Designing a minibinder against the copper chaperone PCu(A)C

The target is PCu(A)C, a copper chaperone from Paracoccaceae. The site is a surface of strands and adjoining loops, where several methionines lie among histidines, arginines and other polar side chains.

Target sequence: MKRLLTAALCLATTPAFAGGITIDDAYARASRPGAPTGAMFMAITNTAETADRLIGAASPVAQMVELHTHIEADGIMRMRPIEGGIEVQAGQTHMLQRGGDHVMLMGVTETLENGDVVPLVLTFEQAGEVELEVVVDNDREQGHGN

Starting design, a helical minibinder of 79 residues: MSEEEKERLKIFQLYLAPELEGMYEQIDDRVRGMSRAERRRIRRAAAALFNGLERFFRNQPEFRAYLKQVKADTDRLLQ

The two are predicted to dock like this:
Amino acid sequence: MKRLLTAALCLATTPAFAGGITIDDAYARASRPGAPTGAMFMAITNTAETADRLIGAASPVAQMVELHTHIEADGIMRMRPIEGGIEVQAGQTHMLQRGGDHVMLMGVTETLENGDVVPLVLTFEQAGEVELEVVVDNDREQGHGN
Amino acid sequence: MSEEEKERLKIFQLYLAPELEGMYEQIDDRVRGMSRAERRRIRRAAAALFNGLERFFRNQPEFRAYLKQVKADTDRLLQ
Repeated sequence: MKRLLTAALCLATTPAFAGGITIDDAYARASRPGAPTGAMFMAITNTAETADRLIGAASPVAQMVELHTHIEADGIMRMRPIEGGIEVQAGQTHMLQRGGDHVMLMGVTETLENGDVVPLVLTFEQAGEVELEVVVDNDREQGHGN
Repeated sequence: MSEEEKERLKIFQLYLAPELEGMYEQIDDRVRGMSRAERRRIRRAAAALFNGLERFFRNQPEFRAYLKQVKADTDRLLQ
């Protein structure tokens, strides 16, 4: 009896292969002082043994939240939605950074000011929803050469 | 606000404003490396764009006010 119950509990607590997403160094900024748009940047690490994919994002502070990247067209970098999501390989850290992939906030309901905390939900195919609080830091110059 | 005005604001905030803010950010990122000739070309092109957009939105003062702000900030970058 006791040994069988212990074995059943161990089976019920066996780690499922999922939820290996860690988010580090997240911050938000307005596109311009008082702009109705902003962006979020972060490091996404997949510690799971299989690939995952970031497929969506949402925040109550914006009318639309999309995954965007920059593409070069005619010598000009343009922002484009990422329709297929962002793959993060097993053991990979993928950077969301200025000039690359990022979370785009459009139709922001209130100006993004330094120290504001913005709720964000990221949706991954394998890990599911990851909730975080993203601080606004308009003075952060990631990718800026000085 | 009427339903038509709400729809116009939504379209502006979701589709036009992101393009203009993206343009501002690209200029801000690159301006230190621009020659004076390149700055002049971009300034001329931007002036034409903003003047056209202000005429197109002449009956929507909130949009015109936004356009004037982005124009002013863009001009400051290109000084």

All structures and binding effects here are model predictions, and experiments might show something different. Each mutant is compared with the parent, the best design so far, and its substitutions are carried forward only if it improves on that parent. Substitutions always refer to the binder.

Q: What does Q13P do in the binder's first helix?

A: It is expected to hurt binding. Binder Gln13 makes a hydrogen bond to target Gln63, whereas proline keeps no stable contact. Elsewhere, binder Tyr15 and Pro18 gain contacts while Glu25 and Asp73 lose packing. The missing hydrogen bond may contribute, as may proline's tendency to distort a helix. The starting design remains the parent.

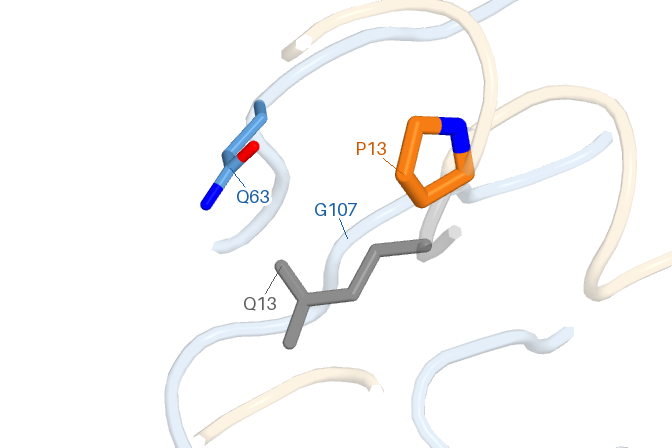
Q13P beside target Gln63 and Gly107, with the old side chain in gray, the new one in orange and target residues in blue. Each close-up shows one of several predicted models, with close polar atoms joined by dashes; the text goes by what most predictions agree on, which may be fewer bonds.

Q: What happens with E21R, further along the same helix?

A: This is expected to hurt greatly. Binder Glu21 nestles against target Ser31, Arg32, Ala35 and Thr37 and forms a salt bridge with Arg32. The mutant has no reliable predicted placement on the target. A likely reason is that it removes the salt bridge and brings two positive charges together.

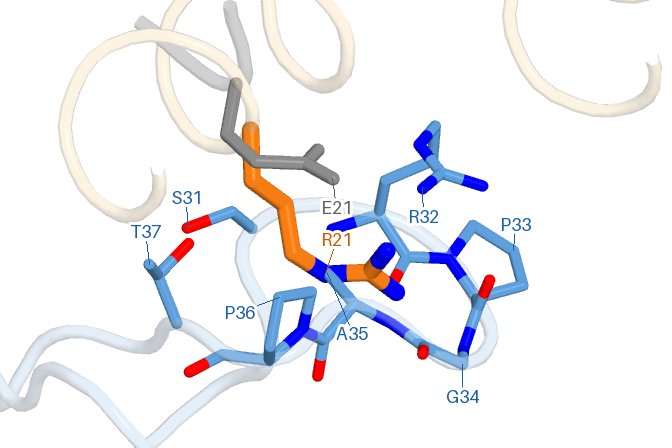
E21R, overlaid on the parent's pose, with target Ser31 through Thr37.

Q: How does a hydrophobic side chain, E21I, fare there?

A: It too is expected to hurt badly, and how the mutant would sit is uncertain. Isoleucine carries no charge to repel target Arg32, but it cannot pair with it either. This suggests that losing the glutamate is costly even without charge reversal.

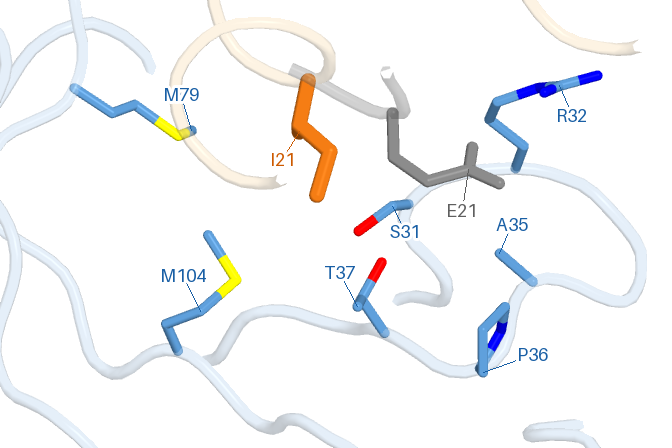
E21I with nearby target residues, including Ser31, Arg32, Ala35 and Thr37.

Q: What about E21K/E25D, a pair one helical turn apart?

A: Together they are expected to hurt severely. Lysine puts a positive charge where the parent pairs with target Arg32, and aspartate shortens the side chain that rests against target Ser31. No dependable arrangement of the complex emerges. The earlier mutants make lysine the likelier cause, but the two effects cannot be separated.

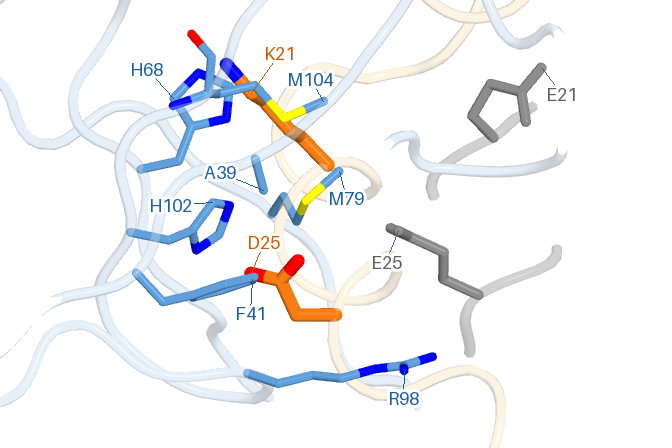
E21K/E25D, overlaid on the parent's pose, with target residues including Phe41, His68, Arg98 and Met104.

Q: And E21W/E25Q at the same two positions?

A: This combination is also expected to hurt a great deal. Both acidic groups disappear, and a bulky ring replaces the binder's Glu21 link to target Arg32. The binding geometry is too uncertain to assign new contacts, so lost charge pairing and crowding are only plausible explanations.

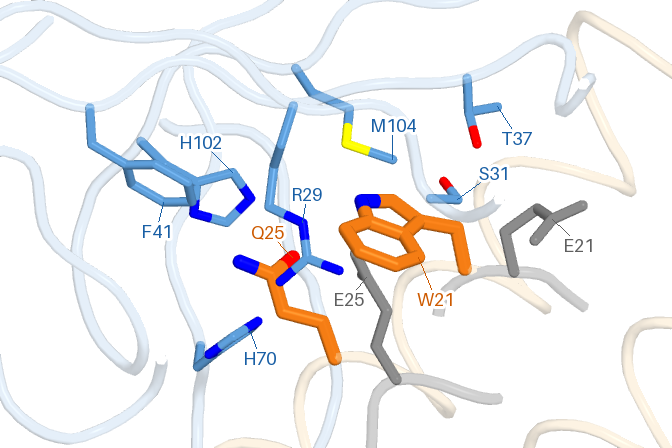
E21W/E25Q with target residues including Arg29, Ser31, Thr37 and Phe41.

Q: What comes of E21D/V70Y, which changes the first and third helices?

A: The pair is expected to hurt greatly. Binder Asp21 retains the salt bridge to target Arg32 and adds a hydrogen bond to Thr37, but no longer packs against Arg32 or Ala35. Binder Tyr70 lies against Arg32, as valine did. Around that arginine, binder Tyr66 gains packing and Asp73 loses it. A salt bridge alone is apparently not enough: the shorter acid, the larger ring or both may spoil the fit.

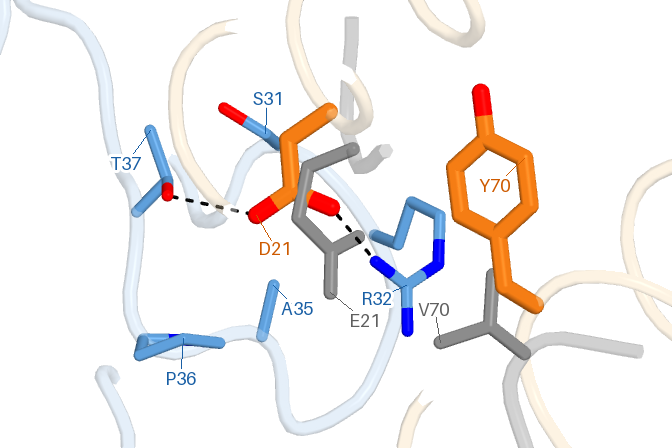
E21D/V70Y with target Ser31, Arg32, Ala35, Pro36 and Thr37.

Q: What does Q26N/R30Y do, later in the first helix?

A: It is expected to hurt substantially. In the parent, binder Gln26 lies against target Ile76 and Met77 and hydrogen bonds to the Met77 backbone, while binder Arg30 only grazes that stretch. The mutant cannot be placed with confidence. Asparagine may be too short to reach, or tyrosine may fit poorly, but neither is tested alone.

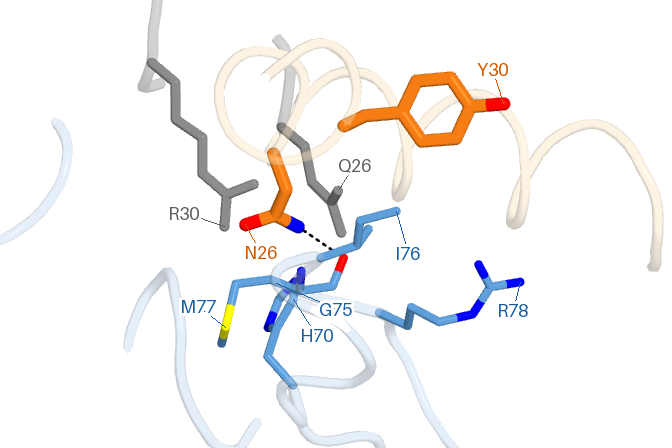
Q26N/R30Y with target His70 and Gly75 through Arg78.

Q: How does E25Y fare on its own?

A: This substitution is expected to hurt strongly. Binder Glu25 rests against target Ser31, whereas tyrosine meets target Phe41 and Arg98. New packing thus need not mean a better design. Losing a negative charge near the target's arginines may be the cost, although the contacts do not settle this.

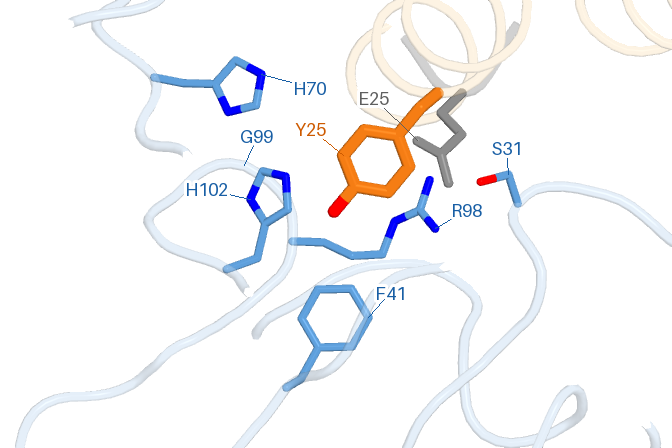
E25Y with target residues including Ser31, Phe41 and Arg98.

Q: What is the effect of Y66V in the third helix?

A: It is expected to hurt severely, so the starting design is still the parent. Binder Tyr66 lies against target Pro36, and with valine the complex has no trustworthy predicted arrangement. Aromatic rings often stack well on proline, and the short valine probably cannot provide that support.

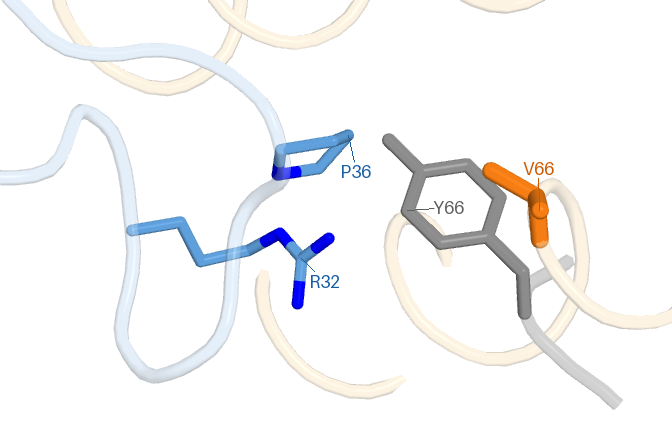
Y66V with target Arg32 and Pro36.

Q: What happens with G22F/V70I, in the first and third helices?

A: The pair is expected to help, and this mutant becomes the parent. Binder Gly22 hardly reaches target Met79, but phenylalanine settles against His70, Met77, Arg78 and Met79. Binder Ile70 keeps valine's contact with target Arg32, while binder Gln26 loses its hydrogen bond to the Met77 backbone. An aromatic ring suits flexible methionines, and replacing glycine may steady the helix. Because the substitutions arrive together, neither can take sole credit.

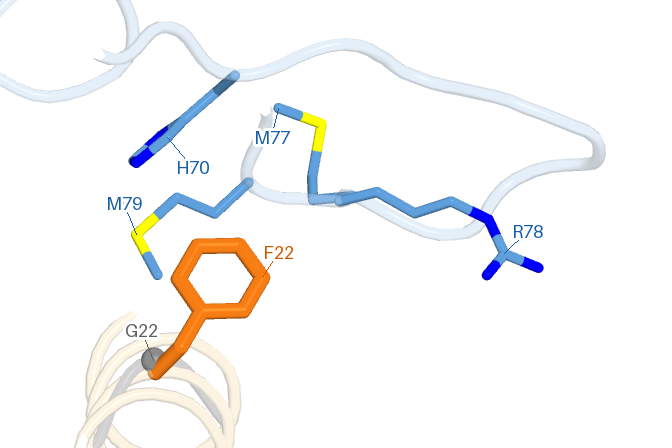
G22F with target His70, Met77, Arg78 and Met79.

Q: What does E21M do in this parent?

A: Methionine is expected to hurt greatly. Binder Glu21 still forms its salt bridge with target Arg32 in the parent, and the mutant has no well-defined placement. Methionine is unbranched and roughly as long as glutamate, so the result points to the missing carboxylate.

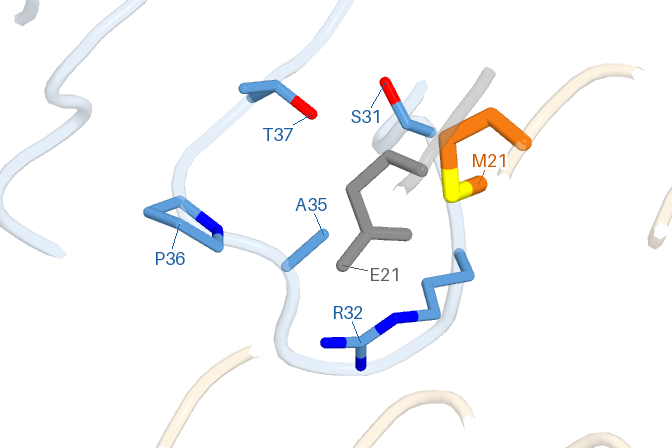
E21M with target Ser31, Arg32, Ala35, Pro36 and Thr37.

Q: How does P18I/E21R, within the first helix, turn out?

A: It is expected to hurt badly. Binder Pro18 normally contacts target Thr37 and Met106, but this mutant's position is too uncertain to show what isoleucine does. Reversing the charge beside target Arg32 was very damaging by itself and could explain the whole result, which therefore says little about position 18.

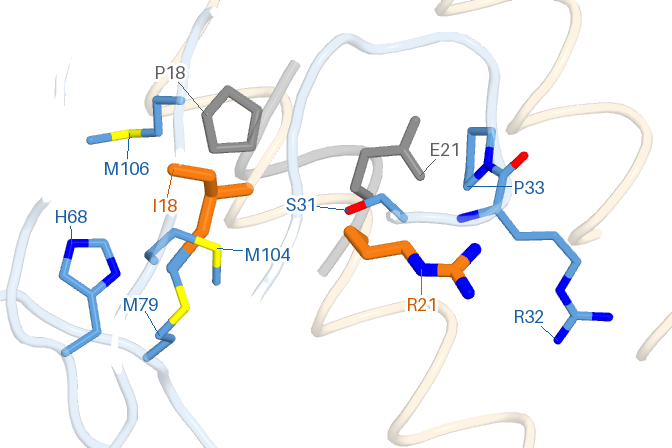
P18I/E21R with target residues including Ser31, Arg32, Met104 and Met106.

Q: What about P18V alone?

A: Valine is expected to help, and it joins G22F/V70I in the new parent. Where proline touched target Thr37 and Met106, valine lies against Met104 and Met106, a good chemical match for a small hydrophobic group. Binder Tyr15 also gains packing against target Glu66 and Met106 and a hydrogen bond to Glu66. Removing proline may let the helix sit more favorably, so the benefit could extend beyond the substituted residue.

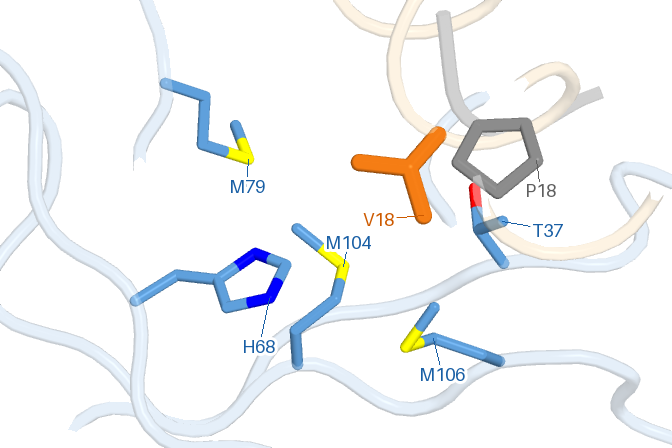
P18V with target Thr37, His68, Met79, Met104 and Met106.

Q: What does the neighboring substitution A17S do?

A: It is expected to make little difference and is not kept. Alanine and serine both only brush target Pro36 and Thr37, and the added hydroxyl shows no hydrogen bond to the target.

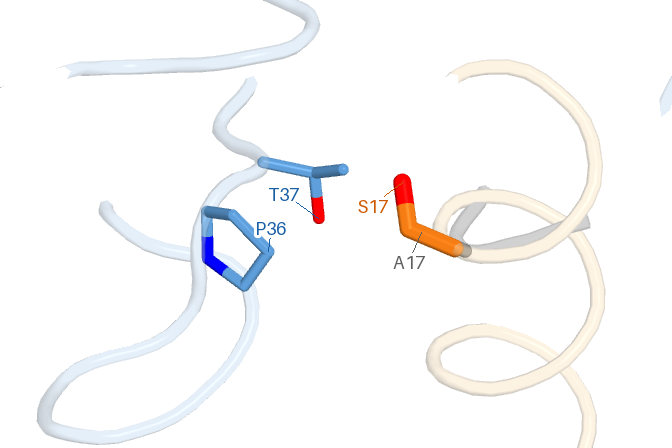
A17S with target Pro36 and Thr37.

Q: What happens when F22E swaps the ring for an acid?

A: Predicted binding stays about the same, and the parent keeps Phe22. Glutamate retains contact with target Met79 but gives up His70, Met77 and Arg78. Binder Gln26 regains its hydrogen bond to the target's Met77 backbone, which may compensate, while binder Glu25 loses its packing against Ser31. The ring therefore looks dispensable, and the earlier gain may owe something to replacing glycine or to V70I.

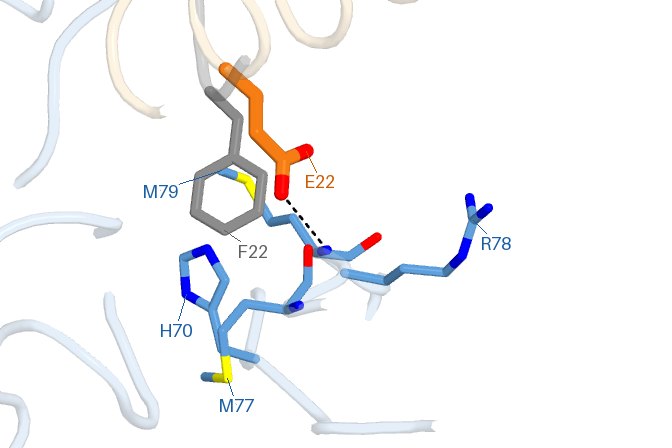
F22E with target His70, Met77, Arg78 and Met79.

Q: How does F22Y/Y24Q, also in the first helix, compare?

A: It is expected neither to help nor to hurt appreciably, so the parent stands. Binder Tyr22 contacts target His70 and Met79 and trades packing against Met77 and Arg78 for a hydrogen bond to the Met77 backbone. Binder Gln24 only skims target Arg32, where tyrosine packed, and binder Glu21 loses contact with Thr37. Gains and losses may cancel, or both substitutions may matter little.

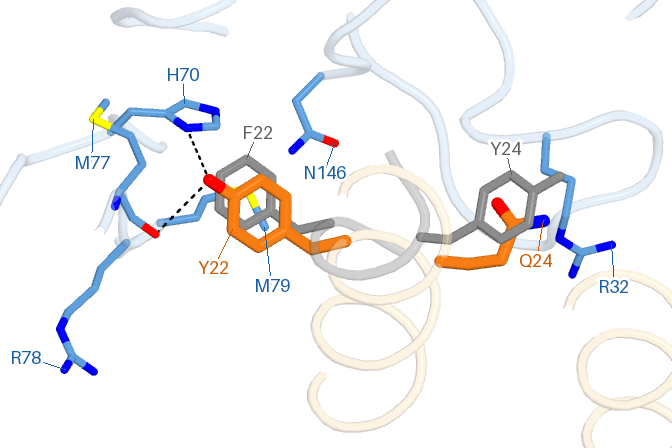
F22Y/Y24Q with target residues including Arg32, His70, Met77 and Met79.

Q: What does D29W do, late in the first helix?

A: It is expected to be roughly neutral and is not carried forward. Binder Asp29 forms a salt bridge with target Arg98 in the starting design but scarcely reaches it in this parent. Tryptophan instead meets target His144, near the end of the chain, where mobility might limit the value of a contact.

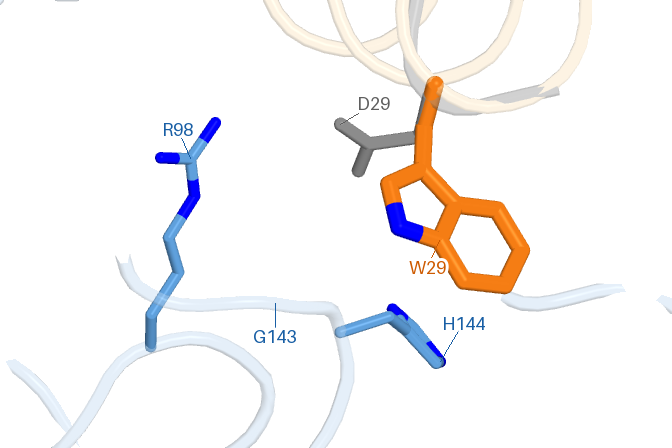
D29W with target Arg98, Gly143 and His144.

Q: How does E21I fare alongside the parent's P18V/G22F/V70I?

A: It is again expected to hurt greatly, and Glu21 stays. This time the mutant can be placed: binder Ile21 touches target Ser31 and Arg32, but loses the salt bridge and the packing against Ala35 and Thr37. Binder Glu25 and Ile70 also lose packing, and new contacts from binder Tyr66 and Gln69 do not make up the difference. Hydrophobic contact apparently cannot replace the charge pair.

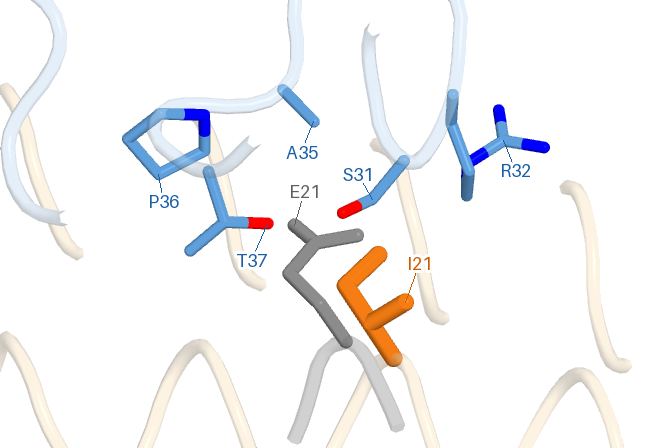
E21I with target Ser31, Arg32, Ala35, Pro36 and Thr37.

The best design overall carries P18V/G22F/V70I. It is predicted to bind far better than the starting design, and its interface is modelled with confidence.

Final sequence: MSEEEKERLKIFQLYLAVELEFMYEQIDDRVRGMSRAERRRIRRAAAALFNGLERFFRNQPEFRAYLKQIKADTDRLLQ

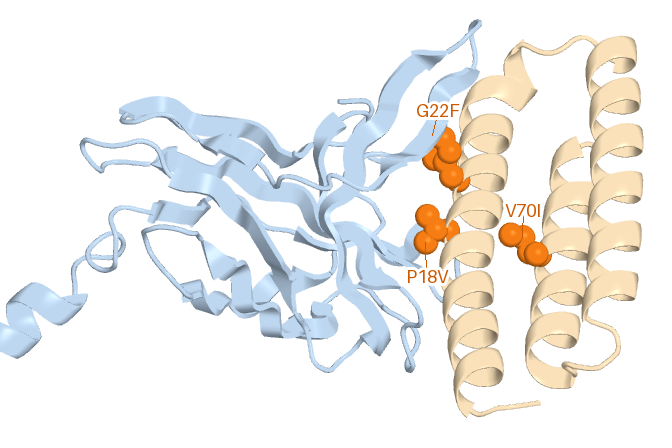
The whole final complex, with the target pale blue, the binder pale orange and the side chains that differ from the start as orange spheres.

Q: What does this target want from a binder?

A: Above all, the predictions favor glutamate at binder position 21, paired with target Arg32 and fitted against Ser31, Ala35 and Thr37. Every mutant that replaces it fares far worse, including the one with aspartate, although that also carries V70Y. Binder Tyr24, Gln69, Ile70 and Asp73 surround the same arginine, with Asp73 supplying another salt bridge. The predictions also favor keeping binder Tyr66 against target Pro36, and binder Glu25, which touches target Ser31 and pairs with Arg29 in the final complex.

On the methionine-rich surface, they favor a small hydrophobic residue, valine, at binder position 18 against target Met104 and Met106. Binder Leu14 and Tyr15 cover target Met64 and Met106 nearby, and Tyr15 hydrogen bonds to target Glu66. Position 22 is permissive: phenylalanine, glutamate and tyrosine (tested with Y24Q) perform similarly alongside Ile70. The substitutions tried at peripheral positions 17 and 29 change little.

The predictions argue against a positive or hydrophobic residue at position 21, proline at 13 or 18, tyrosine at 25, valine at 66 and the Q26N/R30Y pair. They favor preserving the acidic and aromatic surroundings of target Arg32 and its adjoining loop while fitting the first helix closely to the methionines.